User: The target is bacterial ribonuclease H: MMNIDIYTDGSCIGNPGPGGWAAIINVDGVEYEISGNEPDTTNNRMEMMAMIEALNWLKDRLDRLDNFNNAKITIYSDSNLIVKTLTDGWKRKANLDLWEKIDKVRGFANIRWVWVKAHANNKTNNRVDELAQKEARRLI

The starting antibody Fv is: VH: QVQLVQSGAEVKKPGASVKVSCKASGYTFTGHFLHWVRQAPGQGLEWMGRIYTGGDDTKYAPRLQDRVTMTRDTSTSTVYMELSSLRSEDTAVYYCARTARAGLKYWGQGTTVTVSS VL: DVVMTQSPLSLPVTLGQPASISCKSSQSLLKYVGFTLLNWFQQRPGQSPRRLIYWNSNRDSGVPDRFSGSGSGTDFTLKISRVEAEDVGVYYCMQNLVEHYTFGQGTRLEIK

Predicted structure:
Amino acid sequence: MMNIDIYTDGSCIGNPGPGGWAAIINVDGVEYEISGNEPDTTNNRMEMMAMIEALNWLKDRLDRLDNFNNAKITIYSDSNLIVKTLTDGWKRKANLDLWEKIDKVRGFANIRWVWVKAHANNKTNNRVDELAQKEARRLI
Amino acid sequence: QVQLVQSGAEVKKPGASVKVSCKASGYTFTGHFLHWVRQAPGQGLEWMGRIYTGGDDTKYAPRLQDRVTMTRDTSTSTVYMELSSLRSEDTAVYYCARTARAGLKYWGQGTTVTVSS
Amino acid sequence: DVVMTQSPLSLPVTLGQPASISCKSSQSLLKYVGFTLLNWFQQRPGQSPRRLIYWNSNRDSGVPDRFSGSGSGTDFTLKISRVEAEDVGVYYCMQNLVEHYTFGQGTRLEIK
Repeated sequence: MMNIDIYTDGSCIGNPGPGGWAAIINVDGVEYEISGNEPDTTNNRMEMMAMIEALNWLKDRLDRLDNFNNAKITIYSDSNLIVKTLTDGWKRKANLDLWEKIDKVRGFANIRWVWVKAHANNKTNNRVDELAQKEARRLI
Repeated sequence: QVQLVQSGAEVKKPGASVKVSCKASGYTFTGHFLHWVRQAPGQGLEWMGRIYTGGDDTKYAPRLQDRVTMTRDTSTSTVYMELSSLRSEDTAVYYCARTARAGLKYWGQGTTVTVSS
Repeated sequence: DVVMTQSPLSLPVTLGQPASISCKSSQSLLKYVGFTLLNWFQQRPGQSPRRLIYWNSNRDSGVPDRFSGSGSGTDFTLKISRVEAEDVGVYYCMQNLVEHYTFGQGTRLEIK
């Protein structure tokens, strides 16, 4: 019974502008941090990149995870648009290239998508937001 | 040497359409935002919208959204702006511009579009 | 929409004297501490706009140091410490916090 909790966030200085993404991946209590940046992007694209990269990170490590088929995977995001698109089937009007990547990468497992309120009492969501902003600032 | 080179001047009648091109060079074309800004004679700058060159992501100014279409051709590193149902107030110089450091850093030379009966 | 209001709209200046252009926004342009999404452009006669200042106070490469941007929140100023003949043109502020980019009306700088 493996629990995998993933917190994602994206940040952008300008709209569009320099941006960063980050994820905190907890595998049975062990925390991993991944992050990256792009010089010309948007908040929504960075949030989607965080999800794609976190899932690729996990997929690349499947052969090292005993009992993965019984794993409970949850992704937490403060993007209502992205979460509702995945849970409620909202129409995909933009970023169709990244939606295709999400659909491909999420197929390796059964994933729960959970919305969390931005800048609230969720300590891990606040940490991932800070990491994403730090990545965007590295481009400056 | 980022360079944006636009198509030549156009003269159109009211009700027609115009399609202006912007050819990019000096950088990797995909993965950037190209904006269109116009300027009527003796007037200020008006943002028309922008297109992402790495996927399907466009946004138009509300005043123009029913008449403007932006497209891209990655094989030629070119974006297009098409404005339909032209009116005399659409007479302007049309600029393409690319974002750098969250702002319009690189500008094309401008394309004059004249709408007259 | 974020409304950008410039003053003055016409600015005659004696060569070698300072010039100051005001820009006010209808809402704060602060995104993060240290990042205010306000830009200044110069348009010389017959030319495309040229970005001078980004993030309120950062000069673009190749922009002379006589140009400076300052301000906070909703009130911004472009200063030219000593106006030169080549500075003749129209100056625009622009916000890029909200993705319907909006420009000020422009300030025409002329030599008296």

All structures and binding outcomes here are predictions, with no measurements behind them.

With each chain numbered sequentially, do VH p.Gly31Lys and VH p.Phe33Tyr reduce predicted binding?

Advisor: No, they increase predicted binding greatly, and this becomes the working design. VH Gly31 only grazes target Asp40, whereas the long, positive lysine forms a salt bridge with target Glu38. VH Tyr33 keeps phenylalanine's packing against target Pro16, Asp40, Thr41 and Thr42. Elsewhere, VH Asp56 gains hydrogen bonds to target Leu96 and Asp97, while VL Tyr101 loses its bond to target Asn15. The salt bridge plausibly helps, but neither substitution is isolated.

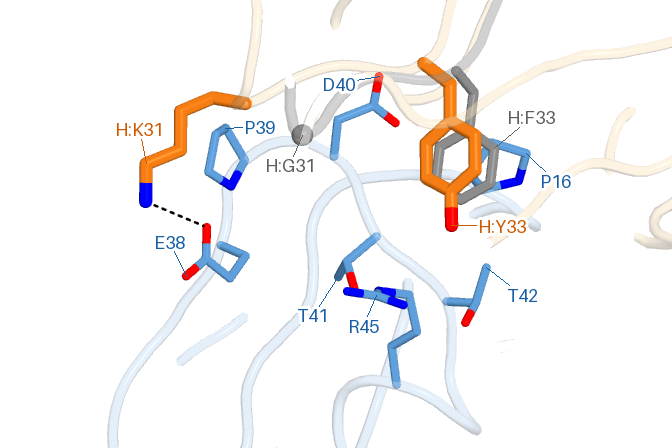
VH p.Gly31Lys and p.Phe33Tyr, with old side chains gray, new ones orange, and target residues including Pro16, Glu38 and Asp40 blue. Each close-up shows one of several predicted models, with close polar atoms joined by dashes; the discussion ignores those that don't recur across predictions.

User: Is the variant with VH p.Tyr33Phe and VL p.Tyr32Ser a poorer predicted binder than the working design?

Advisor: Yes, it is predicted to be far poorer. VL Tyr32 hydrogen-bonds to target Ser11 and rests against target Ile13 and Gln133, a span serine is probably too short to cover. The variant cannot be placed reliably, so its contacts are unknown.

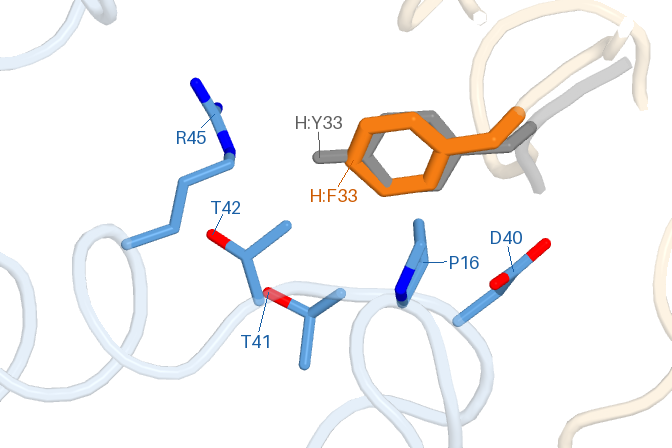
VH p.Tyr33Phe beside target Pro16, Asp40, Thr41 and Thr42.

User: Do VH p.Tyr33Phe and VL p.Tyr32Asp push modelled affinity up or down?

Advisor: Down, sharply, in the model. VH Phe33 retains tyrosine's contacts, but VL Asp32 gives up target Ser11, Ile13 and Gln133 and merely brushes target Arg137. VH Asp56 also loses hydrogen bonds. A short, charged side chain seems a poor replacement for a ring beside isoleucine.

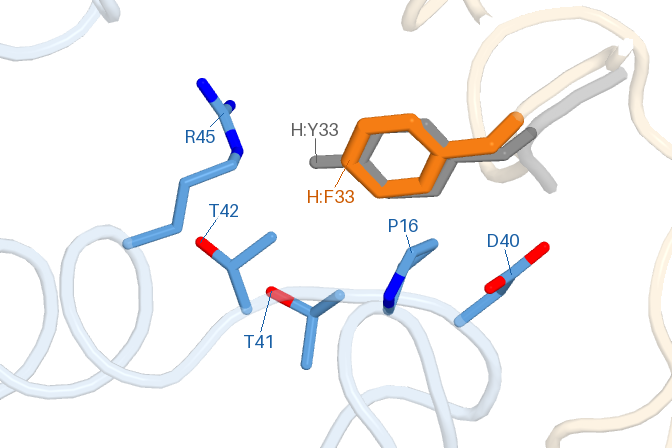
VH p.Tyr33Phe with target Pro16, Asp40 and Arg45.

User: Before I order VH p.Asp56Tyr with VL p.Tyr32Phe, are they expected to hurt binding?

Advisor: Yes, predicted binding suffers. VH Tyr56 keeps the backbone pairing with target Asn95 but lacks aspartate's hydrogen bonds to target Leu96 and Asp97. VL Phe32 preserves the ring packing yet has no hydroxyl for target Ser11. The VH Lys31 salt bridge also goes, so lost polar contacts on either chain could be responsible.

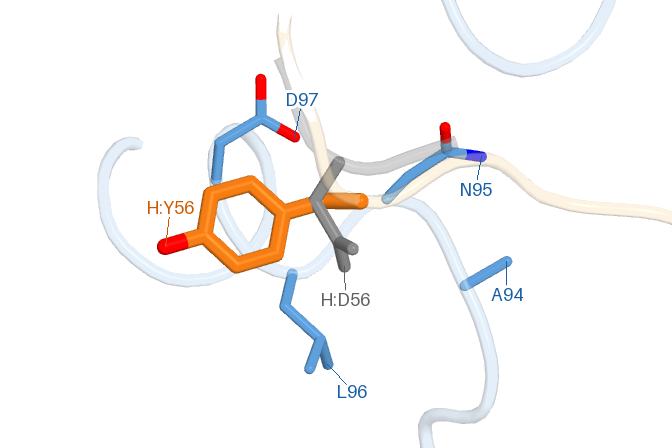
VH p.Asp56Tyr beside target Asn95, Leu96 and Asp97.

User: Do VH p.Tyr33Phe and VL p.Phe35Ala undermine the working design's predicted binding?

Advisor: Yes, they are predicted to undermine it severely. VH Phe33 again keeps its contacts. VL Phe35 lies against target Ile13, Arg137 and Ile140, while alanine scarcely reaches Ile13, probably leaving that largely hydrophobic patch uncovered. The VH Lys31 salt bridge and some VH Asp56 hydrogen bonds disappear too.

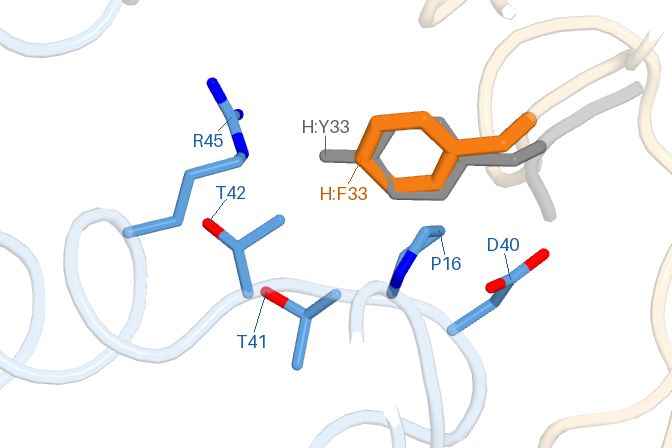
VH p.Tyr33Phe near target Pro16, Asp40 and Thr42.

User: Would VH p.Asp57Tyr with VH p.Arg101Met make a poorer binder in the model?

Advisor: Yes, a much poorer predicted binder. VH position 57 trades target Arg45 and Asn95 for Ala94, while VH Met101 touches target Ile140 as arginine does. Despite new contacts around target Pro16, the VH Lys31 salt bridge and some VH Asp56 hydrogen bonds are lost. Removing a negative charge beside target Arg45 may contribute.

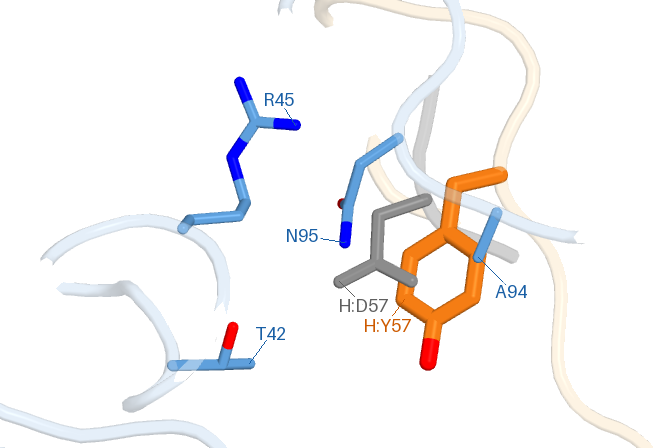
VH p.Asp57Tyr with target Arg45, Ala94 and Asn95.

User: Which way do VH p.Tyr33Arg and VL p.Val98His move computed affinity?

Advisor: Far down, by prediction. VL Val98 hardly meets target Asn15, but VH Tyr33 covers target Pro16 and Asp40 through Thr42, where flexible arginine may replace a flat ring poorly. No dependable model of the complex is available to confirm that.

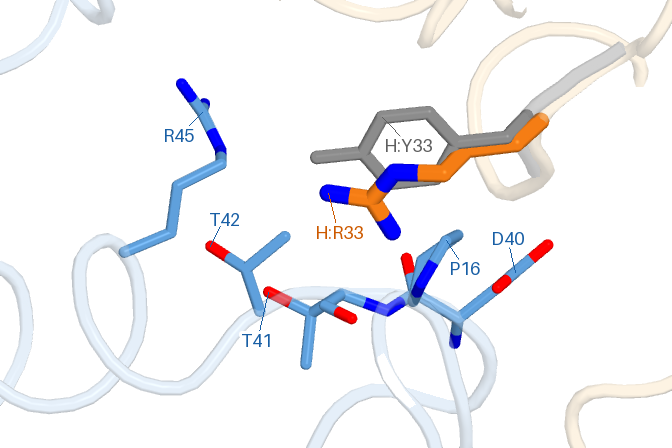
VH p.Tyr33Arg laid onto the working design's pose, beside target Pro16, Asp40 and Thr42.

User: Before VH p.His32Tyr and VL p.Tyr32Arg go on the order sheet, do they hurt predicted binding?

Advisor: No, they are essentially neutral in the prediction, and the working design stays. VH Tyr32 adds target Pro39 to histidine's contact with target Asp40. VL Arg32 leaves target Ile13 but hydrogen-bonds to target Ser11 and Gln133, suggesting that a long hydrogen-bond donor can serve here. VH Asp56 loses target Leu96, so gains and losses may cancel.

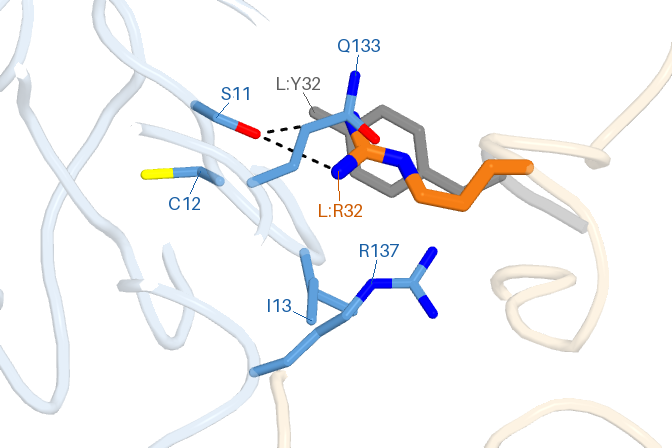
VL p.Tyr32Arg beside target Ser11, Ile13 and Gln133.

User: Do VH p.Gly55Tyr and VL p.Val33Gln undermine what the working design does well in the model?

Advisor: Yes, predicted binding falls steeply. VL position 33 skims target Arg137 either way. VH Tyr55 leans on target Leu96 and Asp97, where glycine makes little contact, but neighbouring VH Asp56 loses bonds to target Asn95 and Leu96, and the VH Lys31 salt bridge breaks. This loop may need glycine's small size or flexibility.

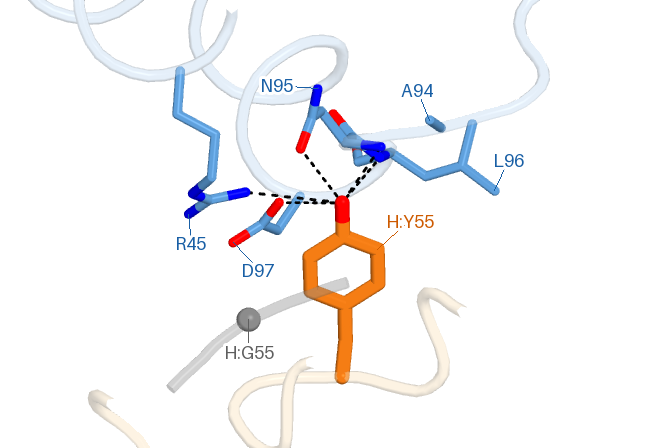
VH p.Gly55Tyr with target Asn95, Leu96 and Asp97.

User: Is the VH p.Tyr33Phe and VL p.Tyr32Pro variant expected to bind more poorly?

Advisor: Yes, far more poorly, as modelled. VH Phe33 holds its contacts, but proline, lacking tyrosine's reach and hydroxyl, finds no stable partner. VL Lys31 and Val33 pick up hydrogen bonds, apparently too little compensation, while VH Asp56 loses some.

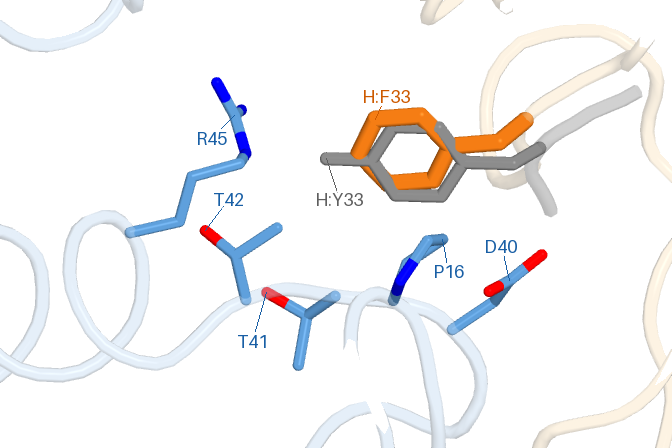
VH p.Tyr33Phe alongside target Pro16, Asp40 and Thr41.

User: Do VL p.Lys31Ser and VL p.Leu97Asn send predicted affinity up or down?

Advisor: Neither direction, the prediction suggests, so the working design is unchanged. VL position 31 loses faint contact with target Cys12 and Asn43, and VL position 97 still only grazes target Asn15. Both look peripheral, although VL Tyr32 shifts from target Ser11 and Ile13 to target His119.

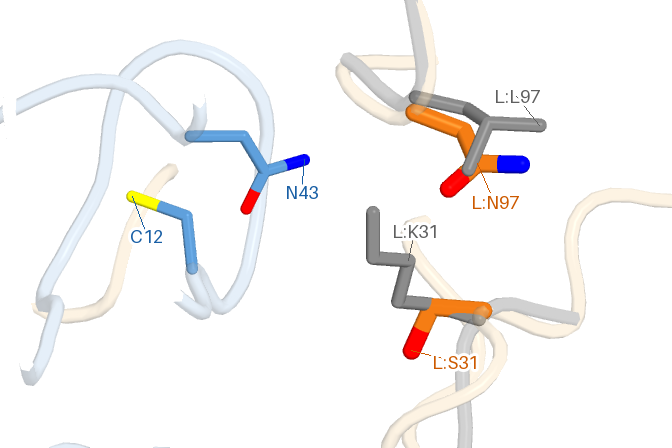
VL p.Lys31Ser and p.Leu97Asn with target Cys12 and Asn43.

User: If I order VH p.Ala102Gly with VL p.Trp55Met, should I expect binding to suffer?

Advisor: No, they actually help predicted binding, and both join the working design. VH Gly102 sits lightly by target Ile13 and Pro16 through Pro18, much like alanine, but no longer brushes target Gly14. VL Met55 keeps tryptophan's contacts with target Ile13 and Ile140. Less bulk might ease the fit, but the contacts do not explain the gain.

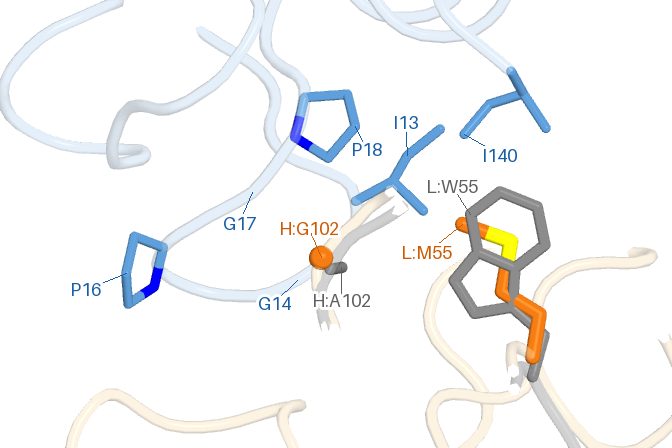
VH p.Ala102Gly and VL p.Trp55Met near target Ile13, Pro16 and Ile140.

User: Do VH p.Gly55Lys and VL p.Phe35Leu undermine this working design's computed binding?

Advisor: Yes, they are predicted to weaken it. VL Leu35 retains phenylalanine's contacts with target Ile13, Arg137 and Ile140. VH Lys55 presses on target Asp97, which glycine only skims, while VH Asp56 loses its bonds to target Asn95 and VH Lys31 its salt bridge. This echoes the earlier step at VH Gly55, though leucine may share the cost.

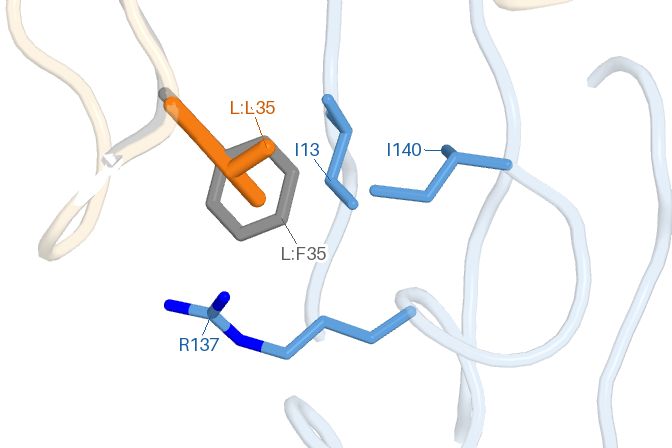
VL p.Phe35Leu beside target Ile13, Arg137 and Ile140.

User: Do VH p.His32Tyr and VL p.Tyr101Asn reduce modelled binding?

Advisor: No, they increase predicted binding, and both are carried forward. VH Tyr32 meets target Pro39 and Asp40, as histidine does in this background. VL Tyr101 rests on target Pro16 and bonds to its backbone, whereas the smaller asparagine bonds to the backbone of target Asn15. A compact amide may suit that loop, but neither substitution can be credited alone.

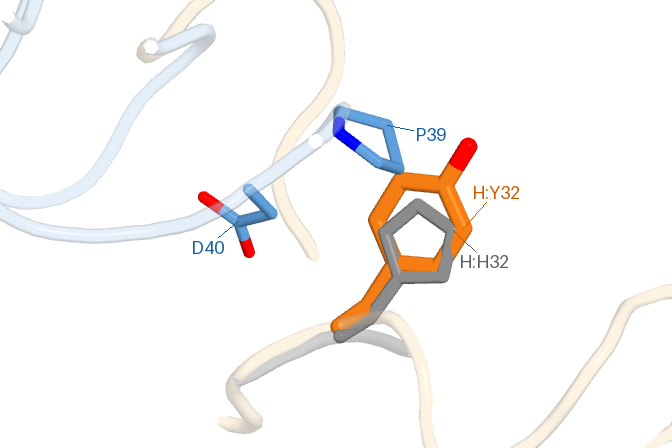
VH p.His32Tyr beside target Pro39 and Asp40.

User: Which design ranks highest overall, and what does this target want?

Advisor: The best carries VH p.Gly31Lys, p.His32Tyr, p.Phe33Tyr and p.Ala102Gly with VL p.Trp55Met and p.Tyr101Asn, and is predicted to bind far better than the start: VH: QVQLVQSGAEVKKPGASVKVSCKASGYTFTKYYLHWVRQAPGQGLEWMGRIYTGGDDTKYAPRLQDRVTMTRDTSTSTVYMELSSLRSEDTAVYYCARTARGGLKYWGQGTTVTVSS VL: DVVMTQSPLSLPVTLGQPASISCKSSQSLLKYVGFTLLNWFQQRPGQSPRRLIYMNSNRDSGVPDRFSGSGSGTDFTLKISRVEAEDVGVYYCMQNLVEHNTFGQGTRLEIK

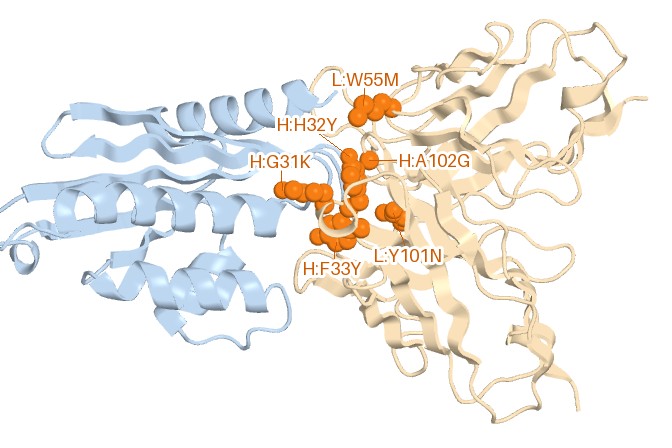
The whole final complex, with the target pale blue, the binder pale orange and side chains that differ from the start as orange spheres.

On VH, the predictions favor lysine at 31 facing target Glu38, and aromatic rings at 32 and 33 over target Pro39, Asp40 and Pro16. They also favor glycine at 55, aspartate at 56 bonding to target Asn95 through Asp97, and aspartate at 57 beside target Arg45.

On VL, they favor a long hydrogen-bond donor at 32 near target Ser11, and sizeable hydrophobic side chains at 35 and 55 over target Ile13 and Ile140. Compact VL Asn101 and VH Gly102 appear to suit the target loop around Asn15 and Pro16.

Because the substitutions come in pairs, these preferences are inferences. The predictions argue against short side chains at VL 32 or 35, arginine at VH 33, and added bulk at VH 55 through 57.